The target is a bacterial DUF4398 domain-containing protein.

Target sequence: MWSNMMDDAVDQLNKIKDAKAKHEDAAKKKDWNQATLWAEQVWQYQVKAADLGLRAKTYLEQNGAKKVK

Starting nanobody, numbered sequentially along the chain: QLQLVESGGGLVQAGGSMRLSCAASGSIATDTMGWHRQAPGKQRELVAAIRGRSTLYDDSVKGRFTISRDNTKNTVYLQMNSLKVEDTAVYYCARWDPNYPFGVPYWGQGTQVTVSS

In silico complex, binder last:
């Protein structure tokens, strides 16, 4: 369970990084349709990351481990 | 000190509809607001989220549930249609800052939704 949660956390962080980079690139090119698309995607990944963080915090509290991030 | 108060839960037959409300004690216009649920013996799970015009739904509720909000009343709604027994849970309203996605969200006390077959 913990190792799956850690793999999911790394994946989610990478998705956020990638989406933010694409948003910045679209904004620099003044491609406002693409900038809006990637800003929406960043938000969706951030909401999913928040849910994962809550689940990870619950797991750590139940198993006595300290929160690492 | 933001407070969130859920209401609208109760008992409903499968196939029925129900609308939940979440009244906030302050402005929610710029926040990410959402609904989570926790069924007996399960972890709390995200159901839906809203920020401005943007929405996000868990696949298990997509097409059946609709999240919305009224910024003048500082209230978030969850319209639940075509309810199934598996939707039975305590539903919690939540608010969090998407710039701090690993921060602790603000929770309400929850409202029970029970779907009978």
């Amino acid at each position: 369970m913990w190792s799956n949660m850690m793999d999911d956390a790394v994946d989610q962080l990478n998705k956020i990084k990638d989406a933010k980079a694409k948003h910045e690139d679209a904004a620099k090119k003044k491609d406002w349709n693409q900038a809006t698309l990637w800003a929406e995607q960043v938000w969706q990944y951030q909401v999913k990351a928040a849910d994962l963080g809550l689940r990870a915090k619950t797991y750590l509290e139940q198993n006595g481990a300290k929160k690492v991030k | 000190q933001l407070q969130l108060v859920e209401s609208g839960g109760g008992l409903v037959q499968a196939g029925g509809s129900m609308r939940l409300s979440c009244a906030a004690s302050g402005s929610i216009a710029t926040d990410t607001m959402g609904w989570h649920r926790q069924a007996p013996g399960k972890q709390r799970e995200l159901v839906a989220a809203i920020r401005g015009r943007s929405t996000l739904y868990d696949d298990s509720v997509k097409g059946r549930f609709t999240i919305s909000r009224d910024n003048t009343k500082n209230t978030v709604y969850l319209q639940m249609n075509s309810l199934k027994v598996e939707d039975t849970a305590v539903y919690y309203c939540a608010r969090w800052d998407p710039n701090y996605p690993f921060g602790v969200p603000y929770w309400g006390q929850g409202t029970q939704v029970t779907v009978s077959s």

Every structure and outcome here is computed, and none has been confirmed by experiment.

## Candidate 1: L56I

We begin in the binder's CDR2, where L56 rests against target W43, Q44, V47 and K48. What L56I does, basically, is reduce predicted binding. The model finds no reliable pose, so I can only suggest that branching next to the backbone fits poorly here. The starting design remains our incumbent, the best so far.

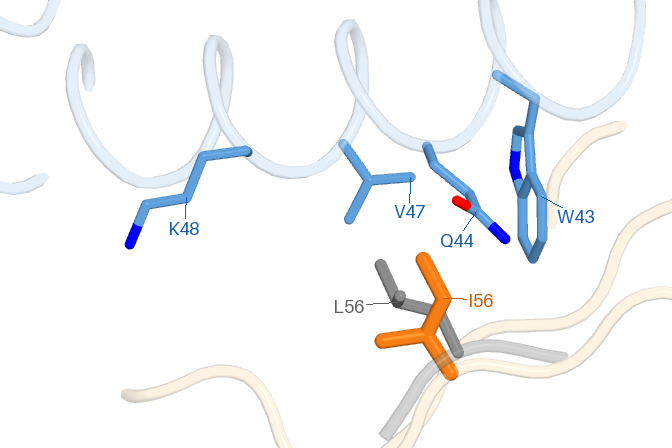
L56I is shown with the old side chain in gray, the new one in orange, and target W43, Q44, V47 and K48 in blue. Each close-up shows one of several predicted models, with close polar atoms joined by dashes; a bond that most other predictions lack is treated as absent in the text.

## Candidate 2: P105H

P105, in CDR3, has no consistent contact with the target. The way I see it, P105H is a gain for predicted binding, and we carry it forward. Histidine finds no lasting partner either, so the contacts don't explain the gain.

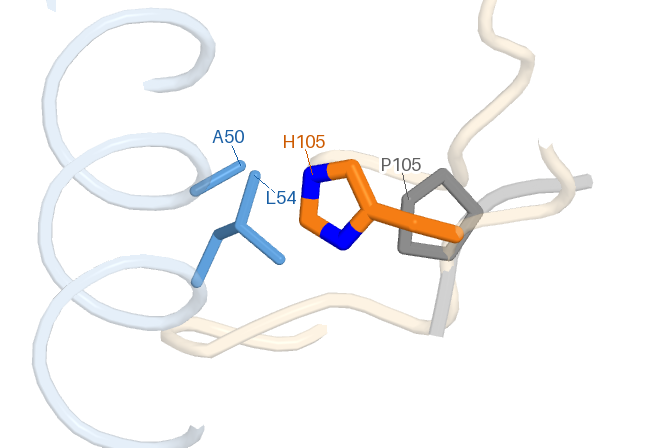
P105H is shown with target A50 and L54.

## Candidate 3: A49E/I50Y/F102Y

In CDR2, binder A49 sits against target W43, which I50 only grazes. In CDR3, F102 covers target G53. After these substitutions, the modelled interface is plausibly far less stable, and we drop them. No dependable pose emerges. Burying glutamate's charge could be costly, but any of the three might be responsible.

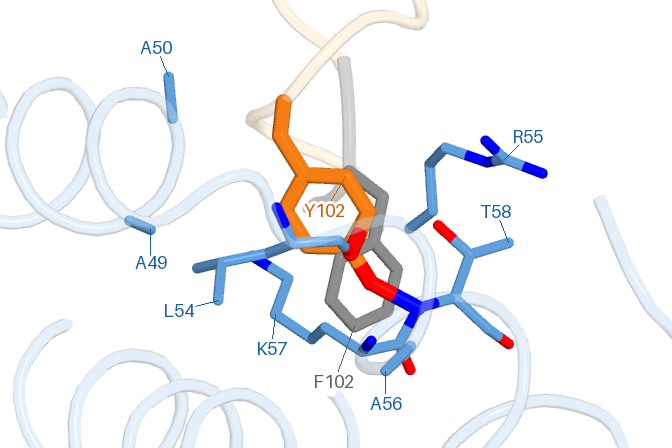
F102Y is shown with target A49, A50 and L54 through T58.

## Candidate 4: T32F/A49Y/R51W

Binder T32, in CDR1, hydrogen-bonds to target W43 and leans on it, alongside CDR2's A49 and R51. Built from the incumbent, this variant is predicted to be much the weaker binder. It cannot be placed with confidence, perhaps because three new aromatic side chains overcrowd one tryptophan.

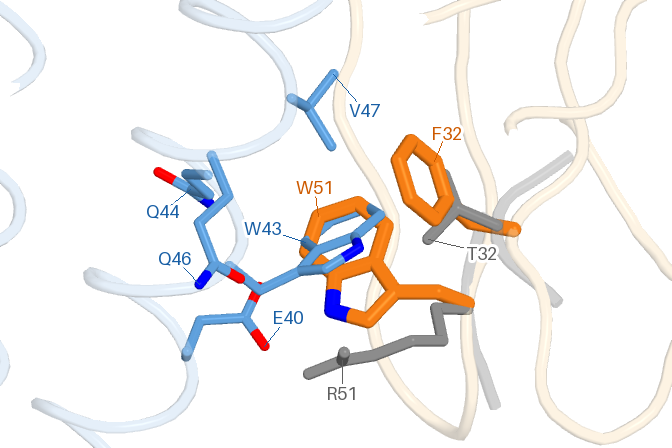
T32F and R51W, overlaid on the earlier design's pose, are shown with target E40, W43, Q44, Q46 and V47.

## Candidate 5: T55P

T55, in CDR2, just brushes target E40, W43 and Q44. The T55P variant loses a great deal of predicted affinity and has no trustworthy pose. Proline restricts the backbone and removes its amide hydrogen, so I suspect it distorts this stretch of CDR2.

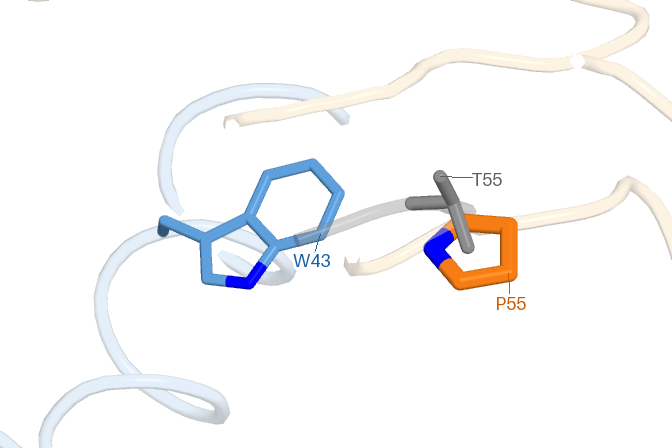
T55P is shown with target W43.

## Candidate 6: W96I

Over in CDR3, W96 lies against target V47 and A50. What W96I does is boost predicted binding, giving us a new incumbent. Isoleucine hardly reaches target A50, but binder P98 now meets target V47. Removing the bulky ring may let the loop settle against the helix.

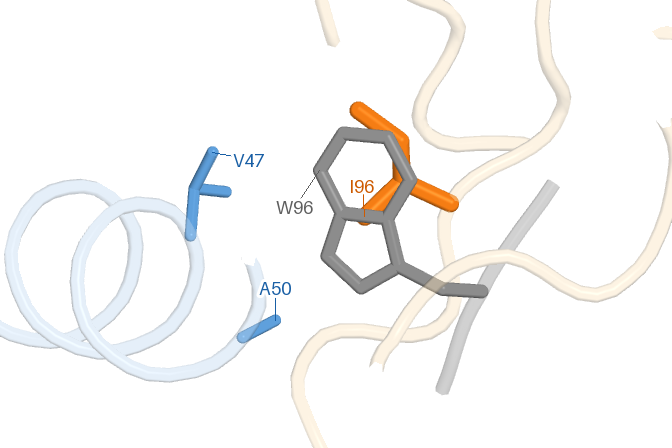
W96I is shown with target V47 and A50.

## Candidate 7: T30D/P98L/H105Y

Binder P98 touches target Q46 and V47, while T30 in CDR1 and H105 in CDR3 have no regular partners. I read this trio as a gain for modelled binding, and all three stay.

L98 keeps proline's partners, and D30 still has none. Y105 lies against target A50 and L54 and hydrogen-bonds to the backbone of target A50 and D51. Elsewhere, binder Q43, A49 and F102 pick up target T58, V47 and A9, respectively, while binder L56 loses target V47. Tyrosine is a tempting explanation, but this candidate doesn't isolate it.

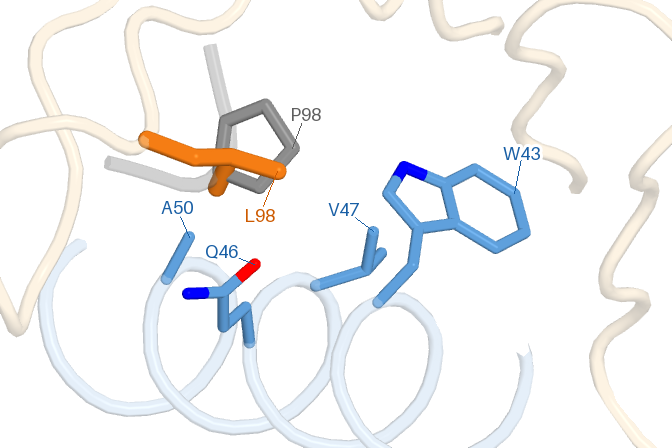
P98L is shown with target W43, Q46, V47 and A50.

## Candidate 8: A49R

Binder A49 now nestles against target W43 and V47. After A49R, the predicted interface is plausibly much less stable, so alanine stays. Arginine reaches the same partners, but binder L98 loses target V47. A long, charged side chain probably suits this hydrophobic spot poorly.

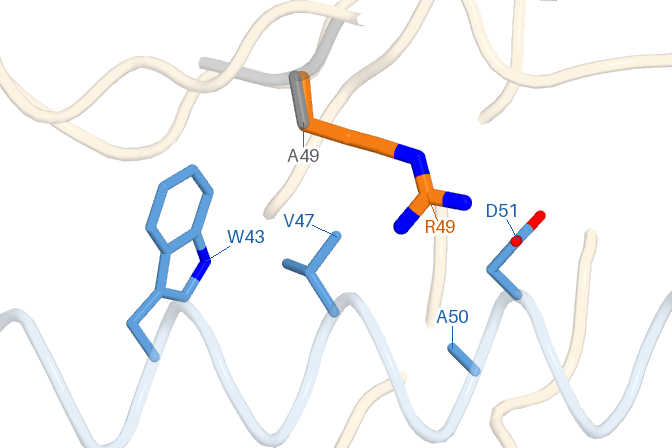
A49R is shown with target W43, V47, A50 and D51.

## Candidate 9: Y105G

Recall that binder Y105 covers target A50 and L54 and hydrogen-bonds to the target's backbone. Next to the incumbent, Y105G is by far the weaker binder in the prediction. Glycine holds no contact, binder Q43 loses target T58, and binder A49 loses target V47. This suggests that the ring helps anchor the wider interface.

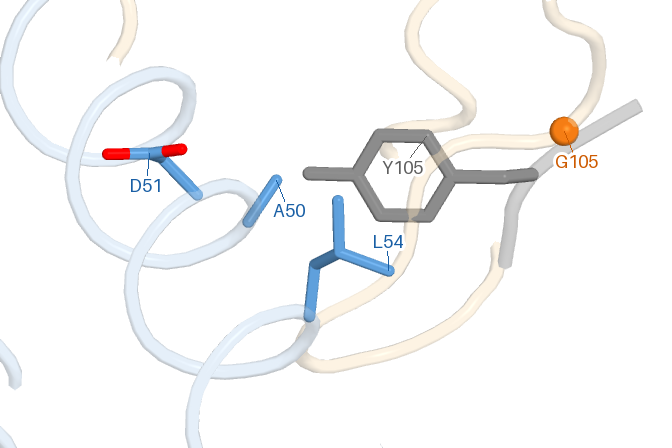
Y105G is shown with target A50, D51 and L54.

## Candidate 10: T32L/L98R

Binder T32 hydrogen-bonds to target W43, and binder L98 rests on target Q46 and V47. The T32L/L98R variant loses predicted affinity heavily.

L32 touches target W43 and V47 without the hydrogen bond. R98 hydrogen-bonds to target Q46 but leaves V47. Binder L46 and L56 also gain target V47, and binder S54 bonds to target W43. Apparently these additions cannot offset losing threonine's bond, introducing a charge, or both.

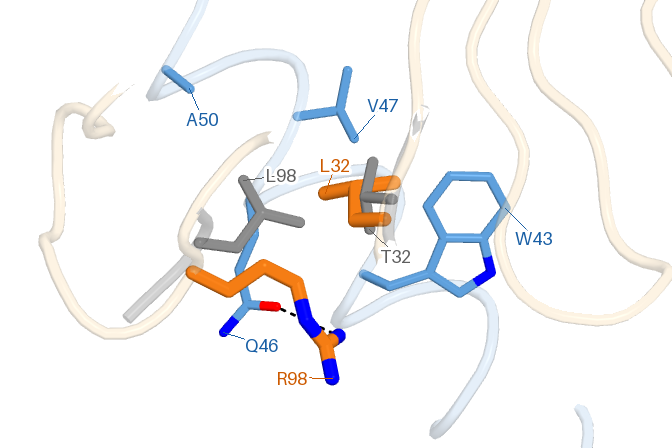
T32L and L98R are shown with target W43, Q46, V47 and A50.

## Candidate 11: T32M/I50W/L56M

All three binder positions border target W43: T32 bonds to it, I50 skims it, and L56 touches it along with target Q44 and K48. What this set does, basically, is cut predicted binding sharply.

M32 trades target W43 for V47, W50 remains peripheral, and M56 trades target K48 for V47. Binder L98 loses target V47. Threonine's missing hydrogen bond is again a suspect, though the substitutions can't be separated.

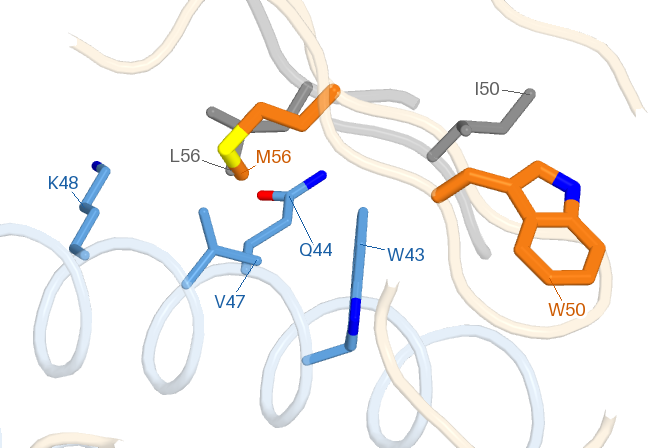
I50W and L56M are shown with target W43, Q44, V47 and K48.

## Candidate 12: D30T/N99D/P101I

D30 in CDR1 and N99 in CDR3 lack stable contacts, while P101, also in CDR3, grazes target L13, A49 and A50. To me, this is a non-event for predicted binding, and the incumbent stands.

T30 and D99 remain unengaged. Binder I101 takes over target L13 from F102, and binder L56 takes over target V47 from binder A49. These exchanges may simply cancel.

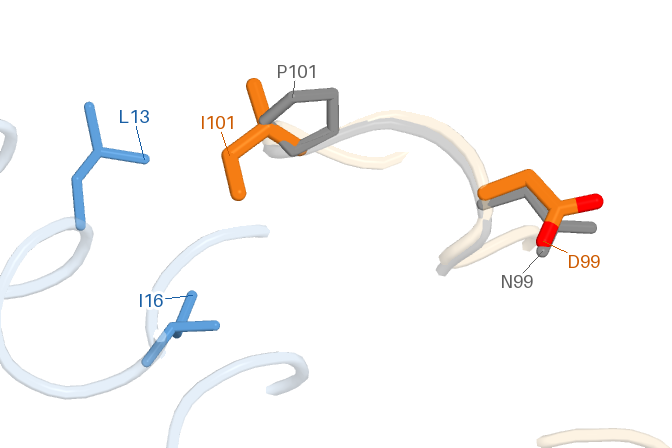
N99D and P101I are shown with target L13 and I16.

## Candidate 13: I50V

Binder I50 makes only glancing contact with target W43. After I50V, the modelled interface is plausibly as stable as before, and we keep isoleucine. Valine is just as peripheral, which may be why little changes, although binder A49 loses target V47.

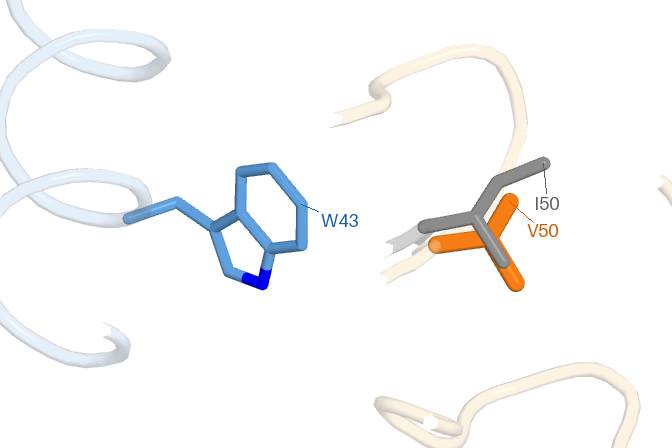
I50V is shown with target W43.

## Candidate 14: L56Y/Y105F

Binder L56 meets target W43, Q44 and K48, while binder Y105 supplies ring packing and hydrogen bonds around target A50. Built from the incumbent, this variant is predicted to be the stronger binder, and it takes over.

Y56 spans target W43, V47 and K48. F105 keeps target A50 and L54 without the hydrogen bonds, so those look dispensable. Framework Q43 leaves target T58 for R55 and Y59, bonding to the R55 backbone, and binder L98 loses target V47. A broad ring at 56 may cover the helix better, but either substitution could deserve the credit.

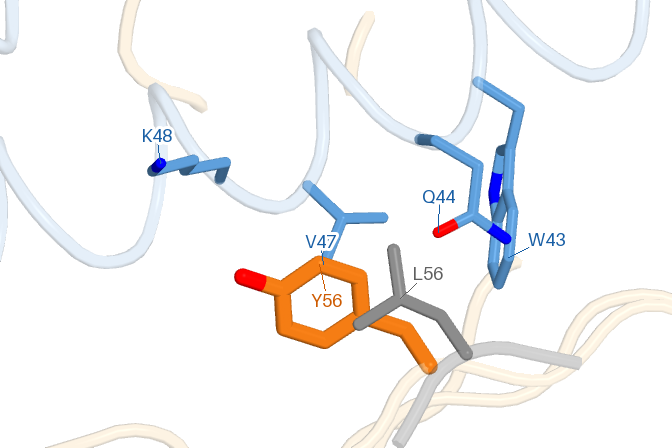
L56Y is shown with target W43, Q44, V47 and K48.

## Candidate 15: I50L

Binder I50 still sits at the fringe of target W43. The I50L variant roughly keeps its predicted affinity, leaving the incumbent in place. Leucine also just skims the tryptophan. Binder Q43 loses its bond to the backbone of target R55, apparently at little cost.

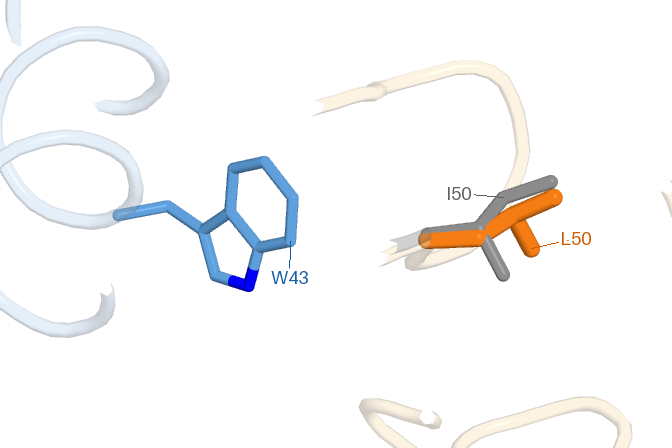
I50L is shown with target W43.

## Candidate 16: T32S/T55V/G103A

Binder T32 both bonds to and presses on target W43, the T55 backbone bonds to target Q44, and G103 in CDR3 brushes target A50. What these substitutions do is greatly reduce predicted binding.

Both hydrogen bonds survive, but S32 loses its packing, and A103 now presses on target A50. In the framework, L46 gains target V47, Q43 loses target Y59, and R44 loses target L54 and T58. One methyl fewer at 32, or one more at 103, might shift the binder.

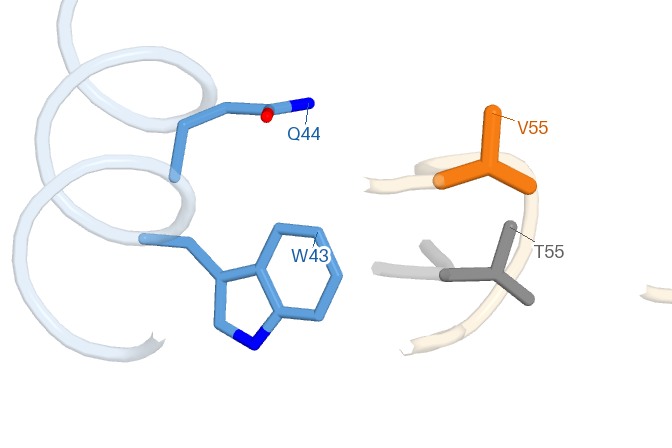
T55V is shown with target W43 and Q44.

## Candidate 17: G103S

Now binder G103, scarcely touching target A50, changes alone. As I see it, G103S is a loss for predicted binding, so glycine stays.

Serine sits against target A50. Binder Q43 swaps target Y59 for T58, binder L98 regains target V47, and binder A49 and F102 lose target V47 and A9, respectively. As with alanine, a side chain here may nudge the loop out of position.

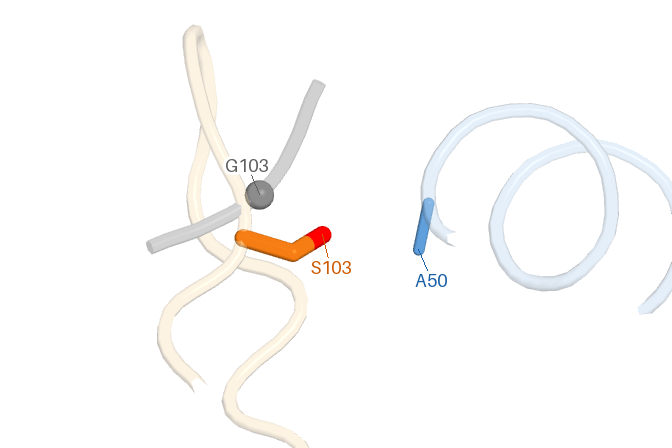
G103S is shown with target A50.

## The overall best design

Candidate 14 comes out on top, with far better predicted binding than the start, from which it differs by T30D/L56Y/W96I/P98L/P105F. Its interface is modelled with confidence.

Final sequence: QLQLVESGGGLVQAGGSMRLSCAASGSIADDTMGWHRQAPGKQRELVAAIRGRSTYYDDSVKGRFTISRDNTKNTVYLQMNSLKVEDTAVYYCARIDLNYPFGVFYWGQGTQVTVSS

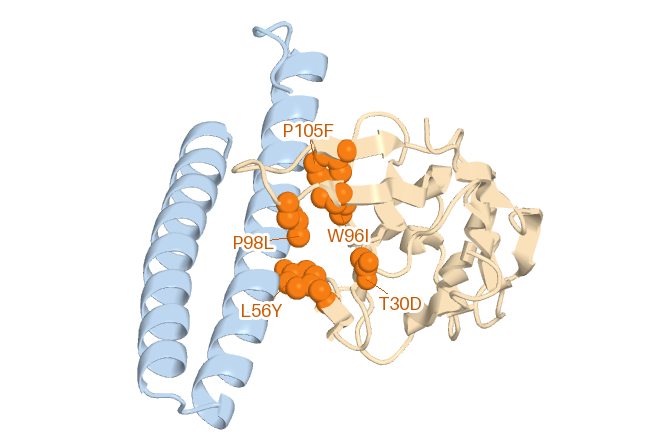
The whole complex shows the target in pale blue and the binder in pale orange, with orange spheres marking side chains that differ from the start.

So what does this target want? The predictions favor a close fit around target W43 and V47, with threonine at binder position 32, small alanine at 49, and leucine or tyrosine at 56, the latter tested only alongside Y105F. Position 50 accepts isoleucine, valine or leucine.

In CDR3, they favor an aromatic ring at 105 over target A50 and L54, isoleucine rather than tryptophan at 96, and glycine at 103. Hydrophobic L98 meets target Q46, while F102 covers target A9, L13, A49 and G53. The modelled interface also includes untested contacts: hydrogen bonds from framework residues 42 to 44 and 46, and salt bridges from binder E45 and D58 to target R55.

The predictions argue against a large, charged residue at binder position 49, proline at 55, isoleucine at 56, serine at 103 and glycine at 105. Be cautious with T32 too: every candidate replacing it fares far worse, although each carries other substitutions.